# Binding a RimJ/RimL acetyltransferase with a minibinder

This site posed a problem of mixed chemistry: aromatic and aliphatic side chains lay among acidic loops, so a binder had to cover greasy surface while accommodating nearby carboxylates. The target was a RimJ/RimL family protein N-acetyltransferase from Lachnospiraceae, and the binder had 63 residues. All structures and outcomes here came from computational prediction, and none was measured.

Target sequence: MLIETDRLIIRDIALTDGETFIHMASDGSLNDIGFDKDSSSWMDDWIIEAQNLAREDNPRKSYLAYVIEDKRTGSTIGSVGCSYYEDLQKVGITYFIGADFRNNGYASEATKAYISYFFEHYDENEIIATIREDNVPSWKTIESVGFSFTEKKMYKDLNDANEELYRFYLAQRNQQI

Starting binder: MGRVIIKYMISLAERKAKEGRYEAPFSAKRIAEVLVEELKKRGFKAKKIKRENGSYLLIVEKK

Backbone model:
């Protein structure tokens, strides 16, 4: 994987990225996605799995996860990729930006570039986004990339303890983005 | 990204619990709760314990 934007590189995750992910997680800001200061016990194994899945390159098998790197500094600032929603039988975009790098348009820049790659590289006709209603920055990002709102409903994603109110979004291969 | 990590943690916990007892710490109560629920659905004994440092210890083993 190598995708370049004005400010960013999207690339395969390397074992050396693990220290940066742990550092980002150290203030508790990534607890909701499951990264925290104790993730060091499994971080390398997760990166190895992400590398194996990237080699298989099948967006419907489980997930694909890549690093977002700042081109100027060489710093890892987050991750972008996709996950297969078995219950919905759809591929959905996934991403995060480290707290220190938020509010710079990096999420929009990375997700837009990844979606363009996704439709060029795979025989997929669509990709979804599922975002909690109360996560306003996240669904504003998804709307800015050109995803279309489809519905709002109670939904229990894999990472939820209970049903939550979700916004569902769709991007299609032939859609202008 | 949360669902990606949860997919990984379920797979890891299943593999380790088949070999015996598996334990992993998490700072977020919600993450530990989700993992307990999902692993119970898959036929494992699973629980979470709140530690003095504020983290949650997931404990998983074969039923």

The starting binder was the first lead, and each design was made from the current lead and compared with it. Swaps always refer to binder residues.

## Design 1: R15H+R30Q

With R15H+R30Q, recognition of the target was predicted to continue essentially unaltered, and the lead stayed. Binder R15 had only grazed target E49. Q30 gave up the arginine's salt bridge to target D32 but kept a hydrogen bond to the N159 backbone, suggesting that the bridge was dispensable.

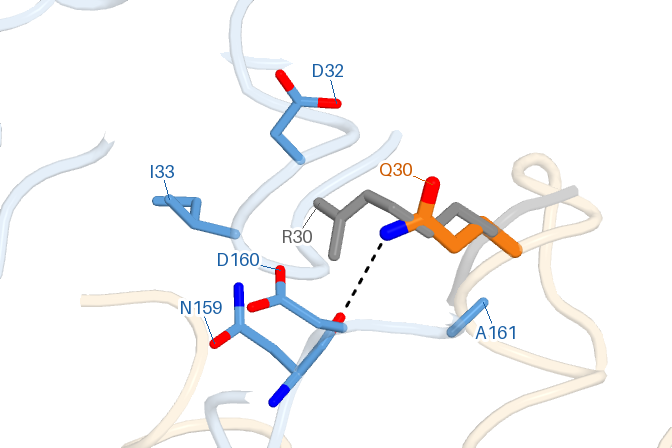
R30Q near target D32 and N159, with the old side chain gray, the new one orange and target residues blue. These views use one predicted model apiece and draw its polar contacts as dashes; the text follows the consensus of the predictions, so the two can differ.

## Design 2: R3D+V4A+E38S

R3D+V4A+E38S, placed in the current lead, shifted predicted binding unfavorably. Binder R3 had hydrogen-bonded to target S83 and the Y84 backbone and paired with D157; aspartate lost these links and put like charges together. The smaller A4 no longer reached target T94, and S38 left L158. Any of these losses could have contributed.

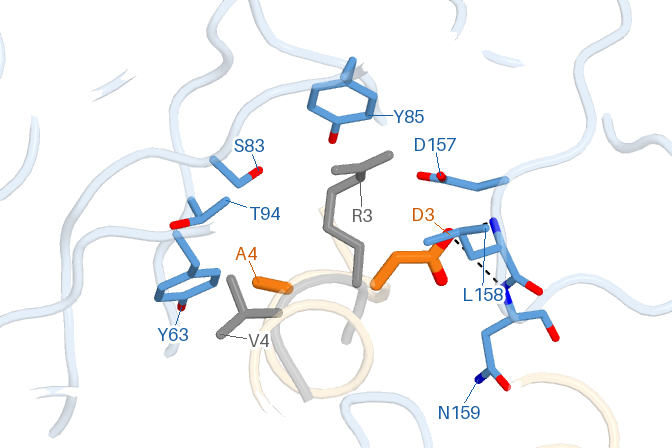
R3D+V4A beside target Y63, S83, T94 and D157.

## Design 3: V4F+I6M+P25I

Where V4F+I6M+P25I was made, modelled affinity slipped. In the first helix, binder F4 touched more of the target than valine had, adding L64, A65, V80 and G81, while M6 kept the same partners. I25 loosened from target D38, and binder M1 lost S79 and F96. Broader contact at one position did not ensure a better design.

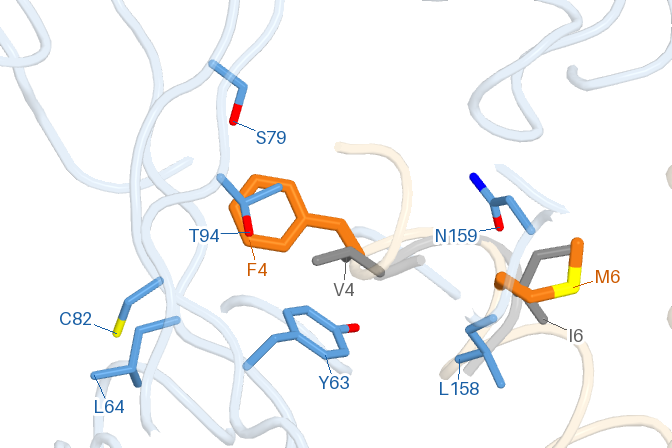
V4F+I6M with target Y63, L64, T94, L158 and N159.

## Design 4: R3M+I6N

In the R3M+I6N variant, predicted recognition was poorer than in the current lead. Methionine could not reproduce binder R3's polar links and rested only against target N159. Binder N6 hydrogen-bonded to that same residue but gave up isoleucine's nonpolar contact with target L158. The pose also moved, blurring each swap's share.

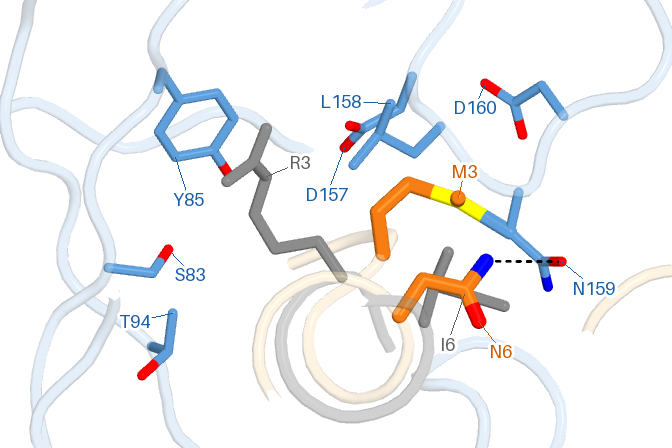
R3M+I6N near target S83, D157, L158 and N159.

## Design 5: Y8R+R30K+K41W

Computed affinity after Y8R+R30K+K41W stood below that of the current lead. Binder Y8 had spread across target W42, D45, W46 and E49; arginine kept only W46 and added a hydrogen bond to Y63. A charged group may have suited this aromatic patch poorly. Binder K30 also sat near the like charge of target R132, while W41 found no lasting partner.

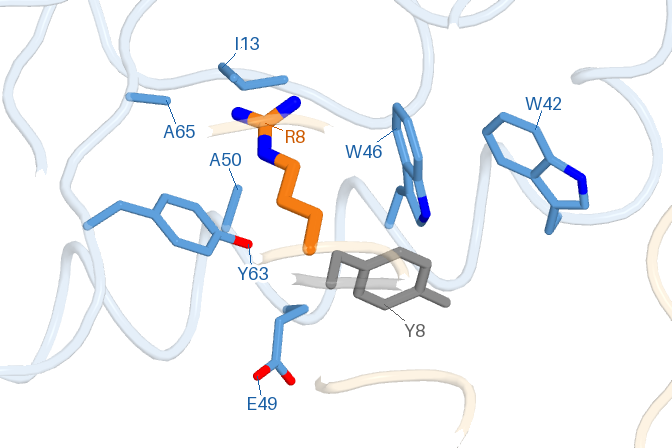
Y8R among target W42, W46, E49 and Y63.

## Design 6: I31S+E37D

With I31S+E37D, recognition was expected to deteriorate. Both swaps shortened side chains in the binder's second helix: S31 lost isoleucine's contact with target G34, and D37 lost the salt bridge to target K156. The binder shifted, perhaps because it had lost these supports.

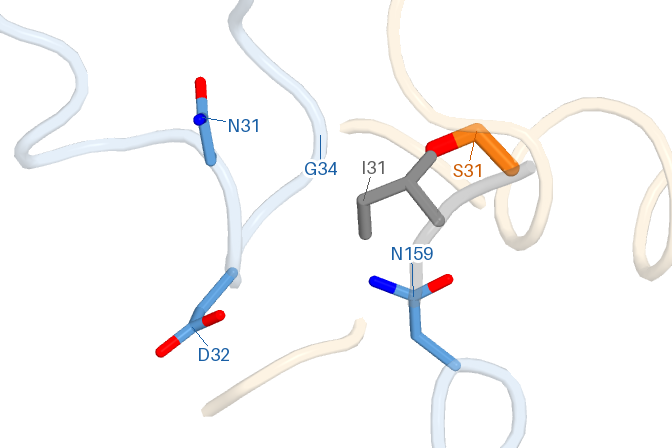
I31S near target G34 and N159.

## Design 7: R3K+R51K

R3K+R51K moved predicted binding in an unfavorable direction. Lysine kept the charge at binder position 3 but only brushed target I33, D157 and N159, and the pose changed. Binder R51 had made little contact to begin with. Positive charge alone apparently could not stand in for arginine's network.

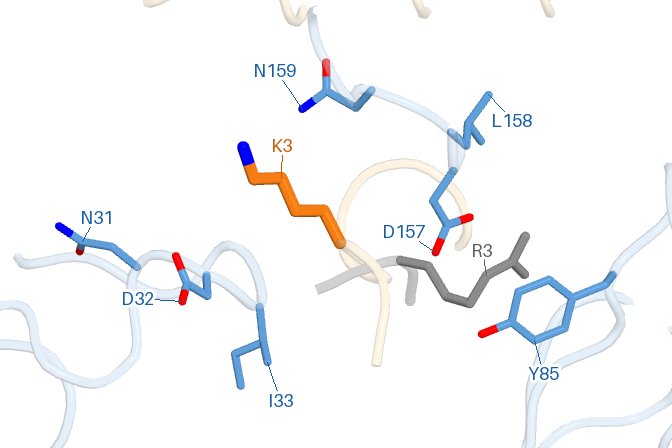
R3K near target I33, D157 and N159.

## Design 8: V4A+V34Y+S55D

Where V4A+V34Y+S55D was introduced, predicted affinity fell steeply. Binder A4 again lost target T94, and D55 brought a carboxylate close to target D38. Binder Y34 traded valine's contacts with target D160 and A161 for L158, while the second helix lost its holds on target G34 and K156. The bulky ring may have displaced that helix.

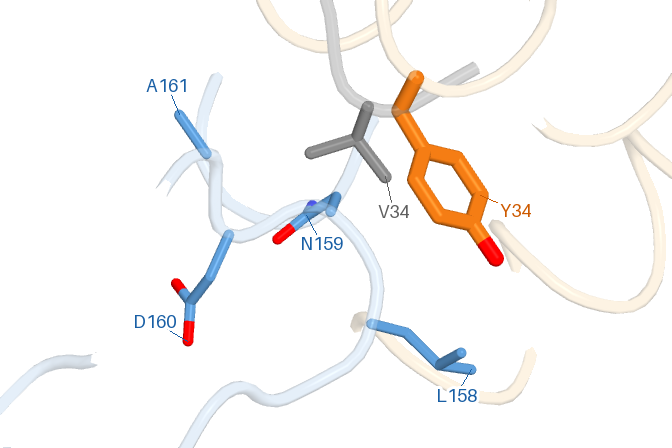
V34Y beside target L158, N159, D160 and A161.

## Design 9: R3Q+I5F+L12M

The R3Q+I5F+L12M variant was predicted to recognize the target less well than the current lead. Binder Q3 replaced the salt bridge to target D157 with a hydrogen bond, and M12 gained contact with target W42, D45 and W46. However, F5 lost isoleucine's contacts with target G34, W42 and W46, and the pose shifted. The ring may have been too large for that spot.

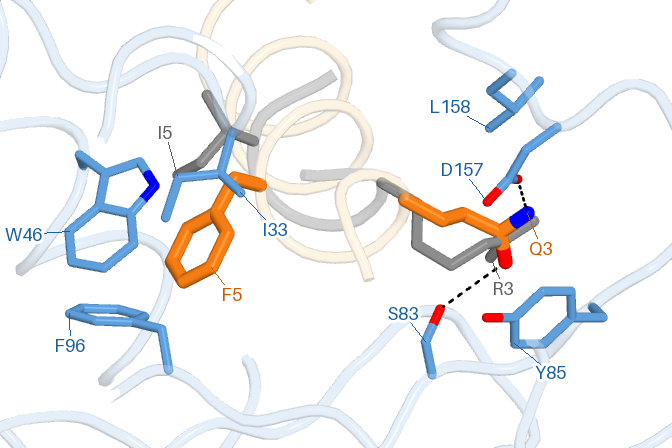
R3Q+I5F with target I33, W46, F96 and D157.

## Design 10: R3E+R30D

Modelled affinity after R3E+R30D lay below that of the current lead. Binder E3 still hydrogen-bonded to target S83 and touched Y85, but faced the like charge of D157. Binder D30 lost all of arginine's contacts, including the target N159 backbone bond that glutamine had preserved. The two effects could not be separated.

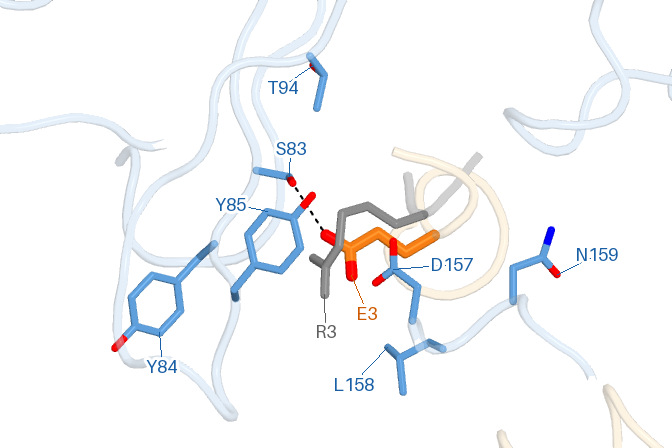
R3E beside target S83, Y85 and D157.

## Design 11: M1I+K7H

With M1I+K7H, the prediction was that recognition would weaken. Binder residue 1 left target I33, S79 and F96 for T130 and I131, keeping Y95. Binder H7 exchanged lysine's two backbone hydrogen bonds and its salt bridge to target E86 for a bond to S83. With gains and losses mixed, the contacts gave no clear cause.

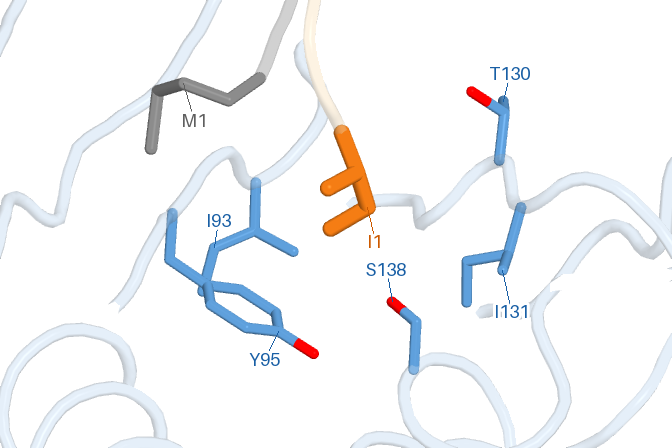
M1I near target Y95, T130 and I131, with the old binder laid onto the new pose.

## Design 12: G2Y+A28Y

G2Y+A28Y, placed in the current lead, shifted predicted binding favorably, and this design became the lead. Binder G2 had only skimmed the target, whereas tyrosine lay against I33. Binder Y28 met target D36, where alanine had touched N31. Larger side chains in these two loops plausibly covered more surface, although neither was tested alone.

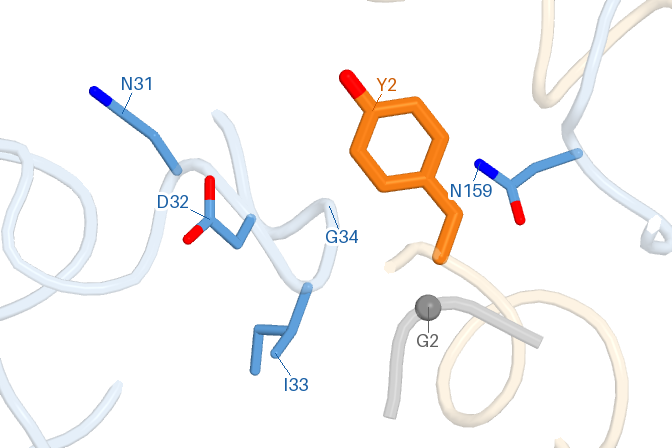
G2Y near target D32, I33 and N159.

## Design 13: Y2E+P25R

Where Y2E+P25R was made, computed affinity dropped. Binder E2 still touched target I33 but offered a carboxylate in place of a ring, probably a poorer match for a nonpolar neighbor. Binder R25 formed no salt bridge with target D38 and touched it less than proline had.

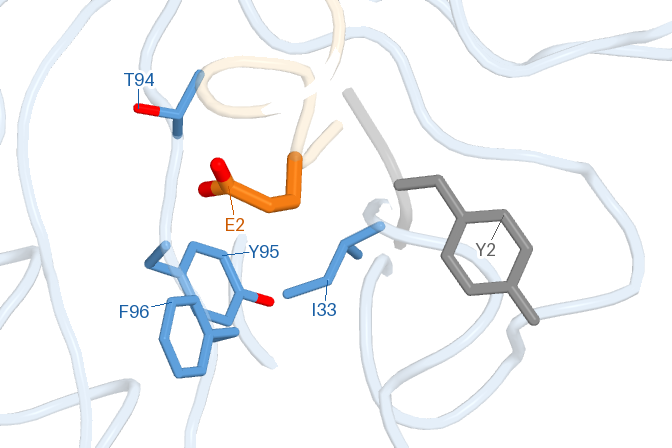
Y2E near target I33 and F96, with the old binder laid onto the new pose.

## Design 14: R3E+Y8I+Y22F

In the R3E+Y8I+Y22F variant, predicted recognition improved over the current lead, and all three swaps were carried forward. Binder Y8 had by then contacted only target W46; isoleucine also reached E49, A50, L53 and Y63. Binder E3 hydrogen-bonded to target S83 and Y85 despite nearby D157, and position 22 stayed clear of the target. Since R3E had also appeared in a weaker design, the nonpolar fit of I8 was the likelier source of the gain. Arginine at position 3 was evidently replaceable in this setting.

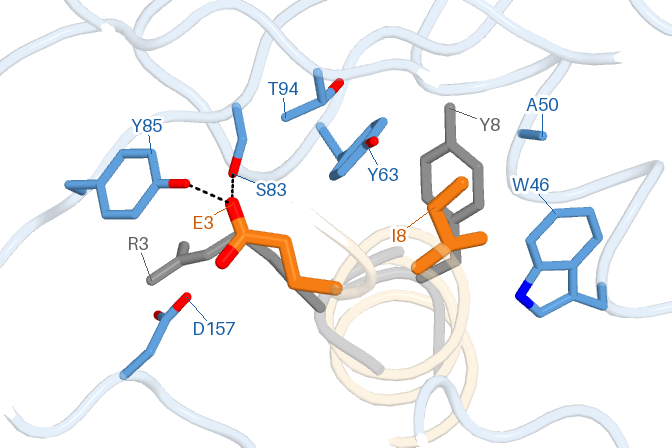
R3E+Y8I with target W46, A50, Y63, S83 and Y85.

## Design 15: F26Q+I31T+R42L

Expected affinity after F26Q+I31T+R42L stood below that of the current lead. Binder F26 had rested against target W42, which glutamine only grazed. Binder T31, like serine earlier, lost target G34, and position 42 had little contact to lose. Replacing two nonpolar contacts with polar groups was the probable cost.

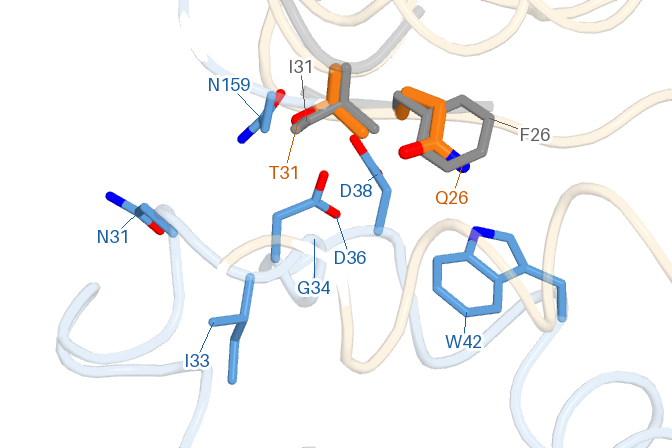
F26Q+I31T near target G34, W42 and N159.

## Design 16: I8H+L12F

With I8H+L12F, recognition was predicted to deteriorate sharply. Binder H8 retained only target Y63, abandoning W46, E49, A50 and L53. One helical turn away, binder F12 traded target E49 for W46. The more polar histidine probably fitted the patch badly, though crowding by phenylalanine could have contributed.

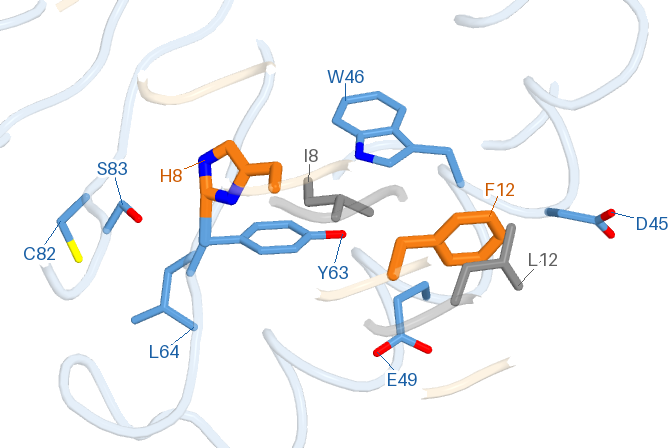
I8H+L12F beside target D45, W46, E49 and Y63.

## Design 17: I5V+S27E+E38D

I5V+S27E+E38D left predicted binding about where it was, and the lead was retained. Binder V5 kept most of isoleucine's partners and added a backbone hydrogen bond to target I33. Binder E27 preserved the main-chain bonds to target D36 and D38, which may explain why its charge was tolerated. Binder D38 drew back from target L158 at no evident net cost.

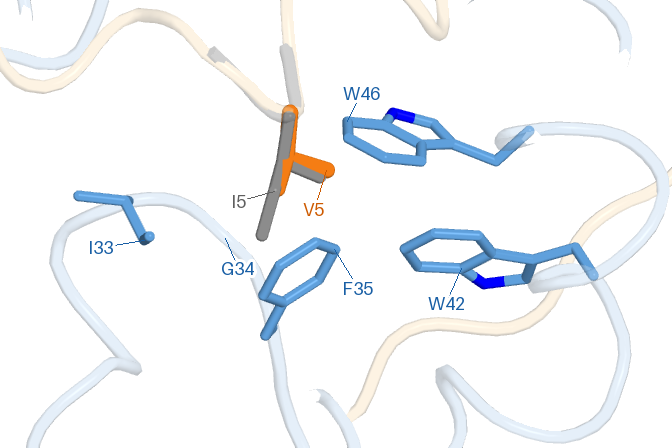
I5V among target I33, G34, F35, W42 and W46.

## Design 18: P25M+R51I

Where P25M+R51I was made, modelled affinity was roughly preserved, so the lead stayed. Binder M25 lost side-chain contact with target S41 and W42 but kept D38 and the backbone hydrogen bond to W42. Position 51 remained peripheral. Unlike isoleucine and arginine at position 25, methionine stayed against target D38, which may have mattered.

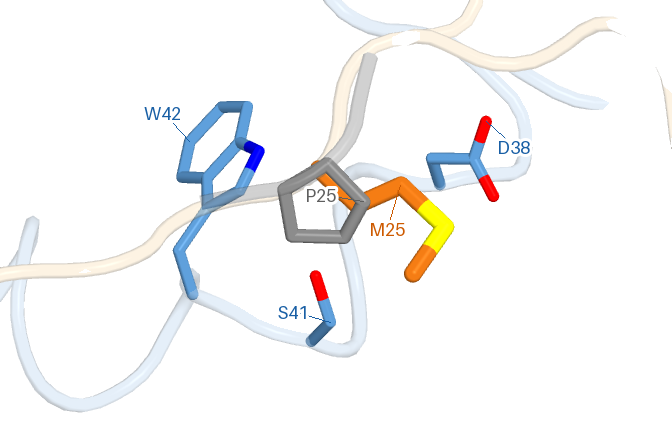
P25M beside target D38, S41 and W42.

## Design 19: K7A+I49V

In the K7A+I49V variant, predicted recognition surpassed that of the current lead, and both swaps were kept. Binder A7 touched only target Y63, giving up lysine's hydrogen bonds and its contact with L158, while position 49 stayed off the interface. Binder M1 gained backbone bonds to target T130 and D157, and E3 moved away from D157. Removing the long lysine may have let the N-terminus settle differently.

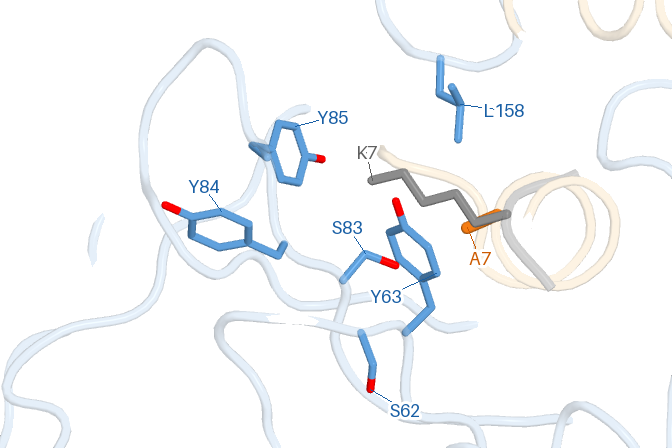
K7A near target S62, Y63, S83 and L158.

## The resulting binder

Design 19 was the best overall, with a confidently modelled interface and predicted binding far better than the start. It carried G2Y+R3E+K7A+Y8I+Y22F+A28Y+I49V.

Final binder: MYEVIIAIMISLAERKAKEGRFEAPFSYKRIAEVLVEELKKRGFKAKKVKRENGSYLLIVEKK

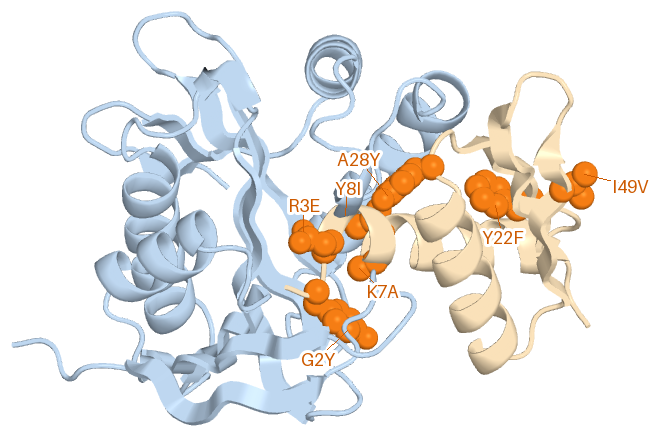
The final complex, with the target pale blue, the binder pale orange and the changed side chains as orange spheres.

## What this target wanted

The predictions favored a nonpolar face on the binder's first helix: V4 against target Y63 and A65, a compact branched residue at 5 against I33, F35 and W46, I6 against L158, and I8 against W46, A50 and L53. They also favored a small residue at 7 and tyrosines at 2 and 28, though each arrived with other swaps. In the final model, binder Y2 occupied the target S83, Y85 and L158 surface once held by R3, while E3 lay by I33 and N159.

Around this core, the preferred designs kept binder F26 on target W42, I31 on G34, V34 on N159, and main-chain bonds from position 27 to D36 and D38. Charge pairing was a less reliable guide, since the salt bridges from binder positions 3, 7 and 30 could each be lost without a net predicted penalty.

The predictions argued against polar residues at binder positions 8, 26 and 31, alanine at 4, and large rings at 4, 5, 12 and 34. Because every design combined swaps, those cautions applied most firmly to the combinations tested.